# A nanobody against a Clostridium C15orf41 family protein

The starting design was a 118-residue nanobody whose CDR loops lay across a β-strand and a neighbouring helix of its target, a C15orf41 family protein from Clostridium (possibly a single domain of it). All structures and binding outcomes here came from computational prediction, with nothing measured.

Target: MEYISAEEFLKQSMNIQQEIWNWWKPSKGDLFENDLIGGFGVITGEKKLKNGLIPLLTEGQLRQFIEDKTGCFINTVPFKINTRVDLVNVNKDADGFFERELYHLHENHDLLQAYWKVAIEIAKGEADENRRS

Starting nanobody: QVQLVETGGGLVQAGGSLRLSCATSGFTSRSLSEGWYRQAPGKERELVASIYLDGSIKYADSVKGRFTISRDNAKNTISLEMNSLKPDDTAVYYCNIADWGGGGKRNWGQGTQVTVSS

Predicted structure:
């Protein structure tokens, strides 16, 4: 199972780390690294405490983060040399019609990394917005 | 509340140029897209140019090669440089931000009139 390493997570600004960490609700099967003592772990079900844990985020978790934060649907479009990640936003205009917005994000061949880059941008926007309040 | 104020519209002869600016305030850091739409009398509002979250840009076919959209993050402005204007470009031009904090709802300015005479 591929995941974002703890090293890659910790490279991000503290605000980005905090946004993703706050969103994370540990559930059975989730991967983590213990920040205090090191070492890889797996959530075994009833753990509610996450202090000192770094989530090792998978493709599925990154997808969920993006969709939770934006309310958009992720659409991936494979091309010969890369994979494009689109955020599909559907909103209802004043006339009762749905308006679909197509948003384009360009990524490499590695879908885990593509979702990671999108997640970082989303977390950055959330963190910046929260600081203004 | 995101606030958008368009400036730079006016009357210009065909072949001329205009630069529209959109001042943004209300502090949105969560934009899916930022761009310009236009609406001519009796017609539906149509996309002119948009910048997306990843920095990619889309232009309507009718304005490709003539219009350039840009964003200045330091000034919180979105600009549309319009060259080789045609009478068919006559419309009210609106800047727009779609932000995900509002459920993807588009935020619109009041619009600025562009009139291109032959």
């Amino acid at each position: 199972m591929e995941y974002i390493s703890a090293e890659e997570f910790l490279k991000q600004s503290m605000n980005i780390q905090q946004e993703i960490w706050n969103w994370w609700k540990p559930s059975k099967g989730d991967l983590f690294e213990n920040d205090l003592i090191g070492g890889f772990g797996v959530i075994t079900g009833e753990k509610k405490l996450k202090n000192g844990l770094i989530p090792l985020l998978t493709e599925g978790q990154l997808r969920q983060f993006i969709e939770d934060k934006t309310g958009c649907f992720i659409n991936t479009v494979p091309f010969k040399i890369n994979t494009r990640v689109d955020l599909v936003n559907v909103n209802k205009d004043a006339d009762g019609f749905f308006e679909r917005e197509l948003y384009h994000l360009h990524e490499n061949h590695d879908l885990l990394q593509a979702y990671w880059k999108v997640a970082i941008e989303i977390a950055k926007g959330e963190a910046d917005e929260n600081r203004r309040s | 509340q995101v606030q958008l104020v368009e400036t730079g519209g006016g009357l210009v002869q065909a072949g001329g140029s205009l630069r529209l600016s959109c001042a943004t305030s209300g502090f949105t850091s969560r934009s899916l897209s930022e761009g310009w739409y236009r609406q001519a009398p009796g017609k539906e509002r149509e996309l002119v140019a948009s910048i997306y979250l990843d920095g990619s840009i889309k232009y309507a076919d009718s304005v490709k090669g003539r219009f350039t959209i840009s964003r200045d993050n330091a000034k919180n402005t979105i600009s549309l440089e319009m060259n080789s204007l045609k009478p068919d470009d006559t419309a009210v031009y609106y800047c727009n931000i779609a932000d995900w904090g509002g459920g993807g709802k588009r935020n619109w300015g009041q619009g600025t009139q562009v009139t291109v005479s032959s």

Numbering runs sequentially along each chain, with no antibody scheme. On the strand, the binder's Leu32, Ser33, Tyr52 and Ala98 gathered around target Tyr103, flanked by contacts from CDR2 and CDR3. On the helix, the binder's Phe27, Ser29, Arg30 and Trp100 covered a stretch from target Ile122 to Arg132. Each trial changed the binder and was compared with the baseline, the best design up to that point.

## CDR2 on the strand, CDR1 on the helix

Trial 1 made L53W, which was expected to reduce affinity sharply. The binder's Leu53 had rested against target Leu105, a natural aliphatic pairing. With tryptophan, the nanobody could not be placed reliably, so there were no new contacts to inspect. The rigid indole may have been too bulky.

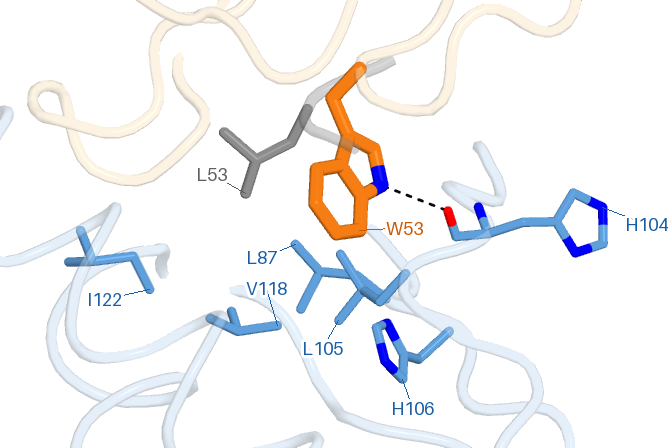
L53W near target Leu105, Val118 and Ile122, with the old side chain gray, the new one orange and target residues blue. Each close-up shows one of several predicted models, with close polar atoms joined by dashes; a bond that most other predictions lack is treated as absent in the text.

In trial 2, R30H/Y52R/D54H brought a large expected drop in affinity and no dependable pose. The binder's Arg30 had formed a salt bridge with target Glu126, its Tyr52 had lain against target Tyr103 and His104, and its Asp54 had hydrogen-bonded to target His106. Both helix and strand contacts were altered, so no single change could be blamed.

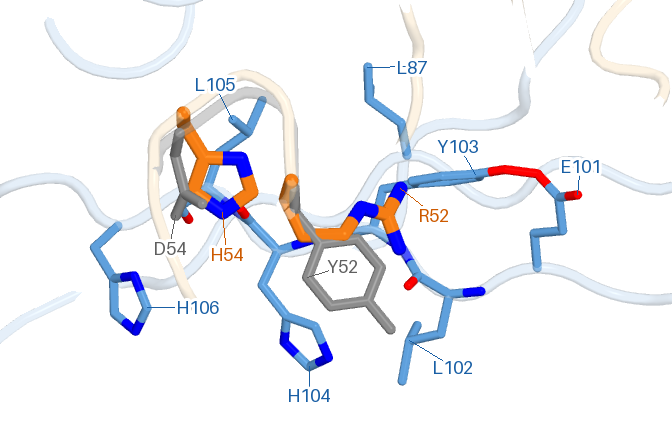
Y52R and D54H laid onto the earlier pose, beside target Tyr103, His104 and His106.

Trial 3 tested R30Y alone, and affinity was expected to fall steeply. Arginine had reached target Glu126 and Glu129, an acidic patch suited to a long, positive side chain. Tyrosine gave no trustworthy pose, plausibly because it lacks both the charge and the flexibility.

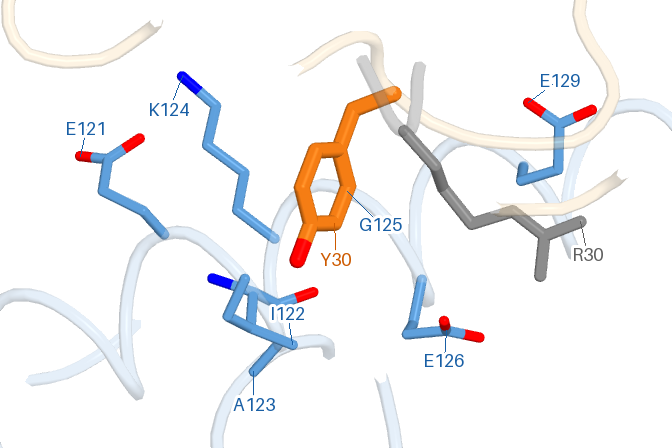
R30Y laid onto the earlier pose, near target Glu126 and Glu129.

## Around target Tyr103

Y52L/A98M/W100N, in trial 4, was expected to reduce affinity greatly. The binder's Tyr52 and Ala98 had both touched target Tyr103, while its Trp100 covered target Thr70, Ile122 and Gly125 and hydrogen-bonded to Glu126. Placement became uncertain, perhaps from losing aromatic surface, perhaps from putting methionine where alanine had fitted.

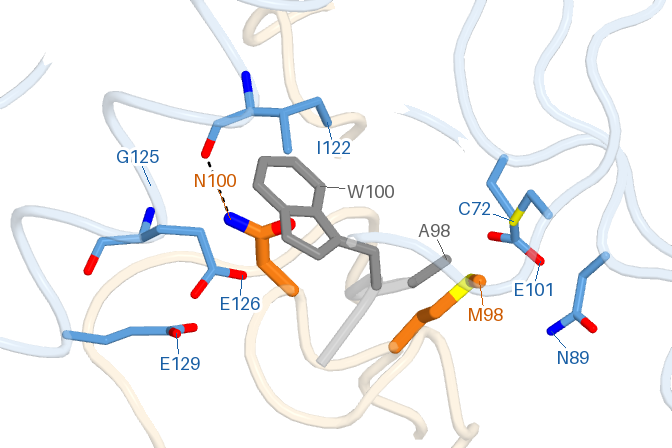
W100N and A98M, with target Asn89, Ile122, Gly125 and Glu126.

Trial 5 combined L32F/S33N/L53Y for another large expected loss of affinity. The binder's Leu32 and Ser33 had sat against target Tyr103, and its Leu53 against target Leu105. Every replacement was bigger, so crowding could explain why no clear pose emerged.

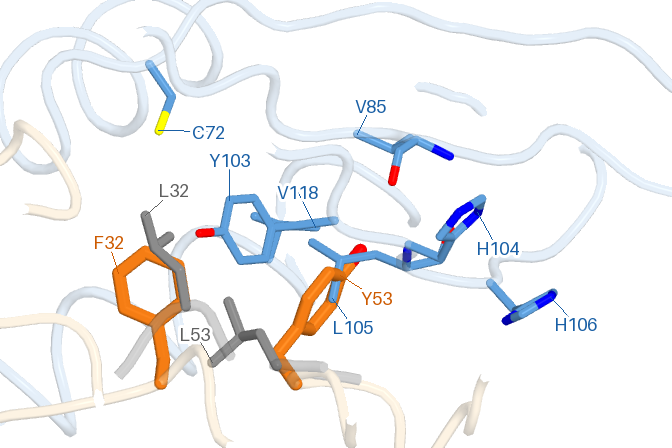
L32F and L53Y laid onto the earlier pose, near target Tyr103 and Leu105.

With R30T/Y52F/D54T in trial 6, affinity was expected to be far lower, and the binding geometry was unresolved. Phenylalanine kept the ring that had met target Tyr103 and His104, but the threonines dropped the charges facing target Glu126 and His106. Whether the tyrosine hydroxyl mattered remained open.

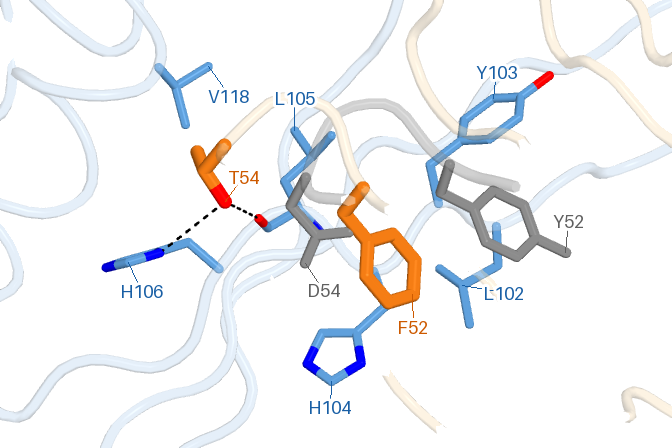
D54T and Y52F beside target Tyr103, His104, Leu105 and His106.

Trial 7 introduced only L32R, which was expected to cut affinity severely. Leucine had given target Tyr103 a compact, nonpolar neighbour. Arginine left the complex poorly defined, possibly because its length and charge were hard to accommodate beside that ring.

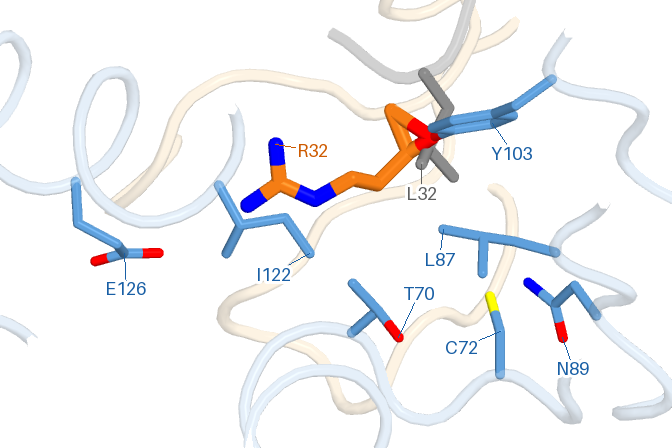
L32R among target Leu87, Asn89, Tyr103 and Ile122.

## The helix face and the interface edges

In trial 8, W100T was expected to reduce affinity by a wide margin. The binder's indole had spanned target Thr70, Ile122 and Gly125 while hydrogen-bonding to Glu126. Glycine leaves a flat spot on a helix that a broad ring can cover. Threonine, which yielded no credible pose, was probably too small for this job, as asparagine may have been earlier.

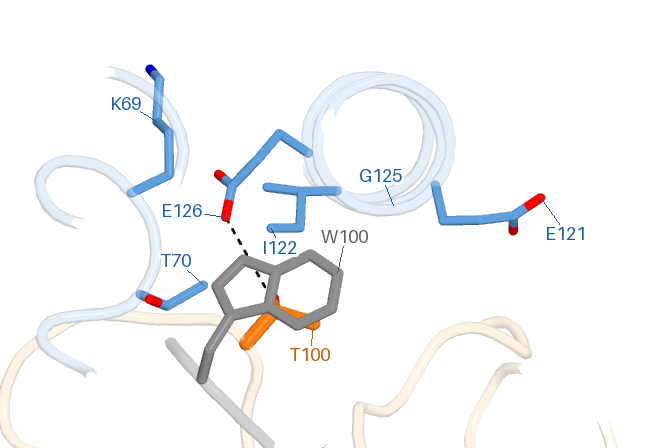
W100T facing target Thr70, Ile122, Gly125 and Glu126.

Trial 9 made F27L/R30K/R106W, and expected affinity fell heavily. The binder's Phe27 had leaned on target Arg132, and its Arg30 and Arg106 had formed salt bridges with target Glu126 and Glu101, respectively. Lysine kept a positive charge, whereas tryptophan could not form a salt bridge. With no reliable pose, their effects could not be separated.

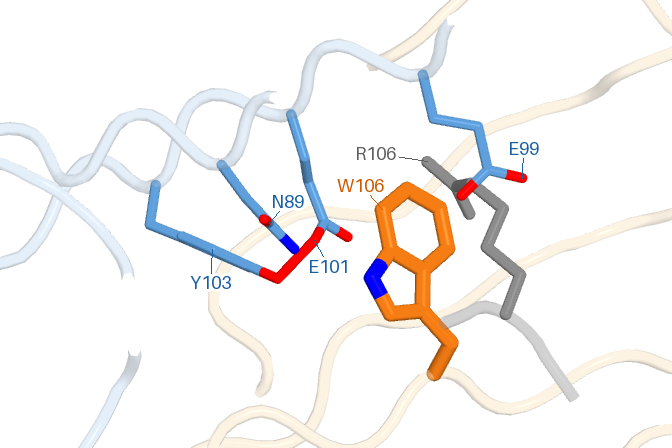
R106W beside target Asn89, Glu101 and Tyr103.

R30L/L32Y/S56D followed in trial 10 and was expected to reduce affinity drastically. It removed the charge facing target Glu126, enlarged a neighbour of target Tyr103, and put an acid where serine had only grazed target His104 and His106. Any of these might have caused the uncertain placement, and the starting design remained the baseline.

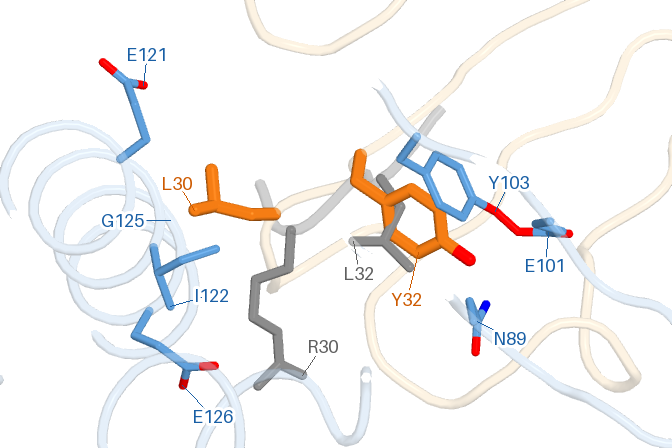
L32Y and R30L laid onto the earlier pose, near target Tyr103 and Glu126.

## The CDR2 tip and the CDR3 loop

Trial 11 made D54L/G103R/G104P, which was expected to enhance affinity greatly. The binder's Asp54 had touched target Leu105 and hydrogen-bonded to His106. Leucine gave up those bonds but nestled against target His106, Lys117, Val118 and Glu121, reaching from strand to helix. Valine and the aliphatic stems of lysine and glutamate suit such a nonpolar partner.

In CDR3, Gly103 had brushed target Asn89 and Asn91, and the Gly104 backbone had hydrogen-bonded to target Asn89. Neither replacement made a lasting contact in this model, though both may have stiffened the loop. The credit belonged to the set, which became the baseline.

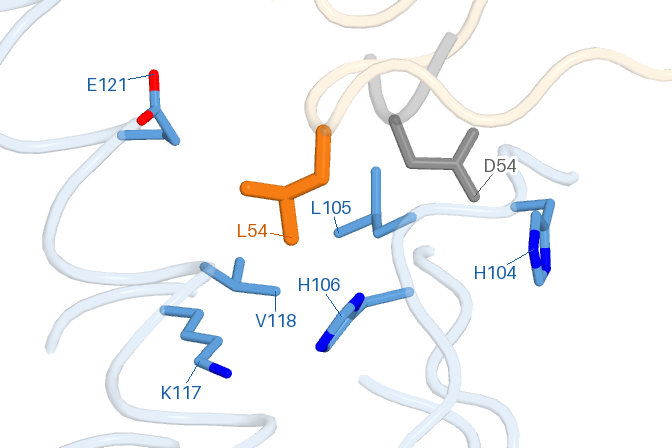
D54L among target His106, Lys117, Val118 and Glu121.

In trial 12, S29R/L32Y/Y52W was expected to reduce affinity substantially. The binder's Ser29 had sat close to the helix, hydrogen-bonding to target Glu129 and Arg132. Its Leu32 had touched target Leu87 and Tyr103, and its Tyr52 target Tyr103 and His104. Enlarging them all may have overfilled the interface, since no convincing pose remained.

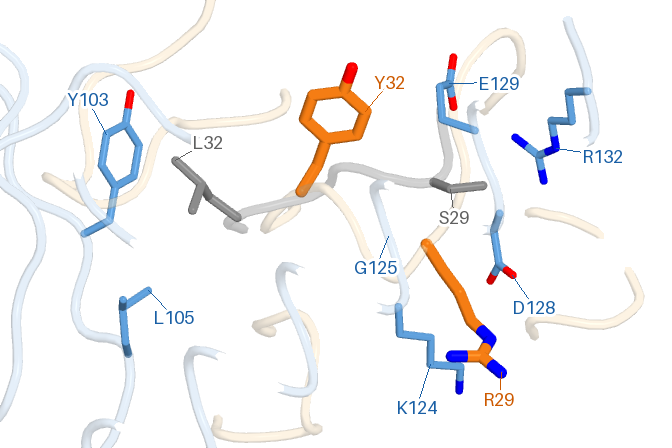
L32Y and S29R laid onto the earlier pose, near target Tyr103, Glu129 and Arg132.

Trial 13 tried K105S, with a large expected reduction in affinity. In the baseline, the binder's Lys105 lay along target Cys72 and Asn89 and hydrogen-bonded to the backbone of target Thr70. Serine probably lacked the reach for this, and the nanobody's position became unclear.

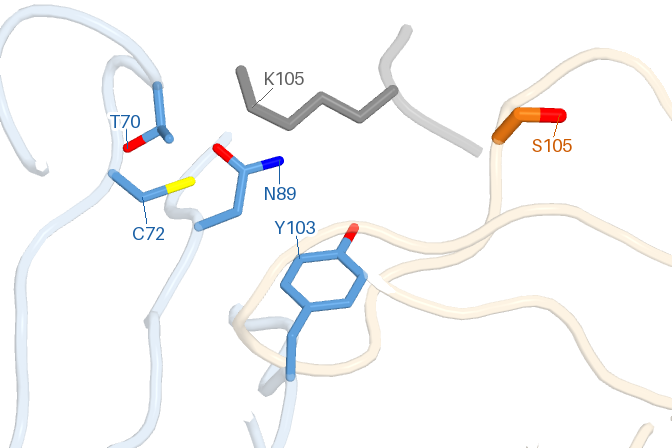
K105S laid onto the earlier pose, near target Thr70, Cys72 and Asn89.

## Along the helix and across to the strand

For trial 14, R30N was expected to reduce affinity, though not severely. In this baseline the binder's Arg30 touched target Glu129 without a salt bridge, and asparagine touched target Gly125 instead. Elsewhere, the binder's Ser29 lost its contact with target Gly125 and its backbone bond to Glu129, and its Leu54 left target Val118. New hydrogen bonds from the binder's Arg103 and Arg106 to the backbone of target Gly71 and Leu102, respectively, apparently did not compensate.

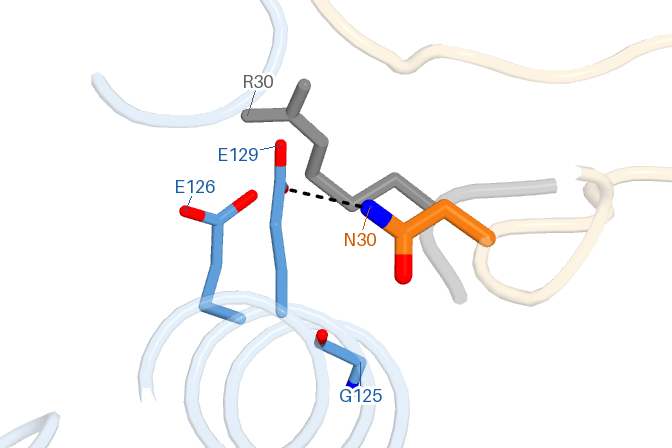
R30N beside target Gly125, Glu126 and Glu129.

Trial 15 made L54D/A98V/K105T, and affinity was expected to drop a long way. The restored aspartate kept target His106 but lost Lys117, Val118 and Glu121. Valine still met target Tyr103, while threonine held none of the lysine's contacts. The binder's Arg30 gained a contact with target Gly125. The losses fitted a role for both Leu54 and Lys105 of the binder without isolating either.

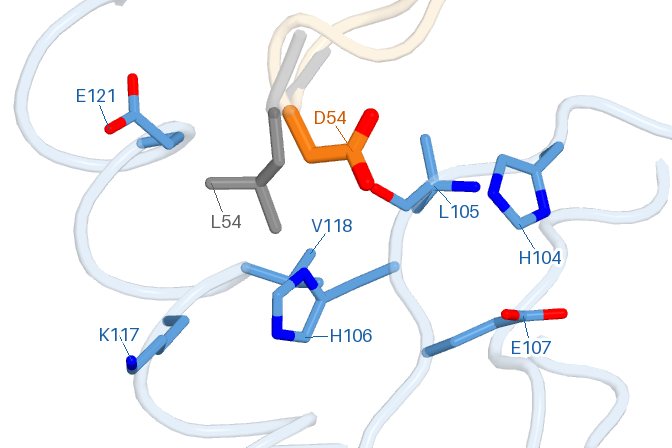
L54D near target His106, Lys117, Val118 and Glu121.

D99R, in trial 16, was expected to enhance affinity. Aspartate had made no consistent contact, whereas arginine formed a salt bridge with target Glu129. Reversing the charge beside an acidic helix face likely outweighed the cost to the binder's Ser29, which again lost its contact with target Gly125 and its backbone bond to Glu129. This design became the baseline.

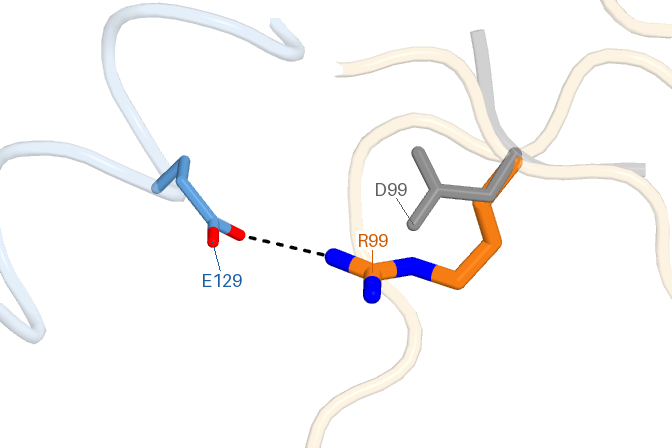
D99R with target Glu129.

Trial 17 made S29V/L54N/S56G, which was expected to reduce affinity steeply and gave no dependable pose. The binder's Ser29 had hydrogen-bonded to target Glu129, and its Ser56 to the backbone of target His104. Both hydroxyls were removed, and a polar amide replaced the leucine that had met target Val118, so the cause may have been shared.

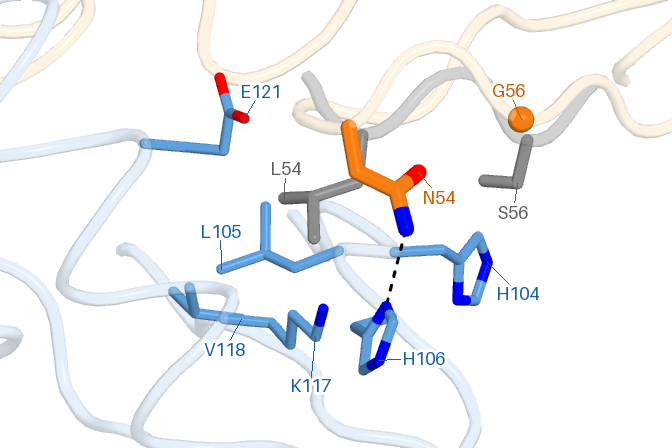
L54N and S56G near target His104, His106, Val118 and Glu121.

## The whole interface

The best design came from trial 16 and carried D54L/D99R/G103R/G104P. It was expected to have much higher affinity than the start, although its modelled interface was only moderately confident.

Final nanobody: QVQLVETGGGLVQAGGSLRLSCATSGFTSRSLSEGWYRQAPGKERELVASIYLLGSIKYADSVKGRFTISRDNAKNTISLEMNSLKPDDTAVYYCNIARWGGRPKRNWGQGTQVTVSS

In this model, the binder's Arg103 hydrogen-bonded to target Asn91, and its Pro104 rested on target Cys72, Asn89 and Tyr103. Its Leu53 now lay against target Glu121 and Ile122, and its Arg30 again formed a salt bridge with target Glu126.

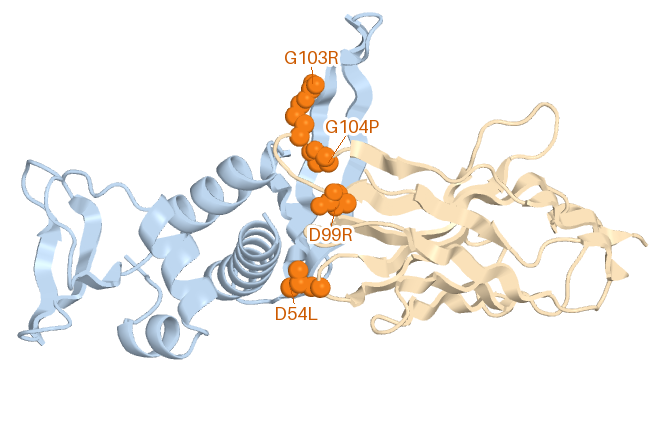
The final complex, with the target pale blue, the binder pale orange and side chains differing from the start as orange spheres.

## What this target wants from a binder

The predictions favored positive side chains facing the target's glutamates: binder Arg30 at Glu126, Arg99 at Glu129 and, with less direct evidence, Arg106 at Glu101. They also favored a broad aromatic, binder Trp100, over target Ile122 and Gly125, and leucines at binder positions 53 and 54, where strand meets helix. Around target Tyr103, the favored set was the binder's compact Leu32, Ser33 and Ala98 alongside Tyr52.

In CDR3, the predictions favored Arg103 and Pro104, which were introduced only together with Leu54. They also supported keeping the binder's long Lys105, though it was not among the final model's main contacts.

The clearest things to avoid, judging from single changes, were extra bulk at binder position 53, arginine at 32, short side chains at 100 or 105, and uncharged replacements for Arg30.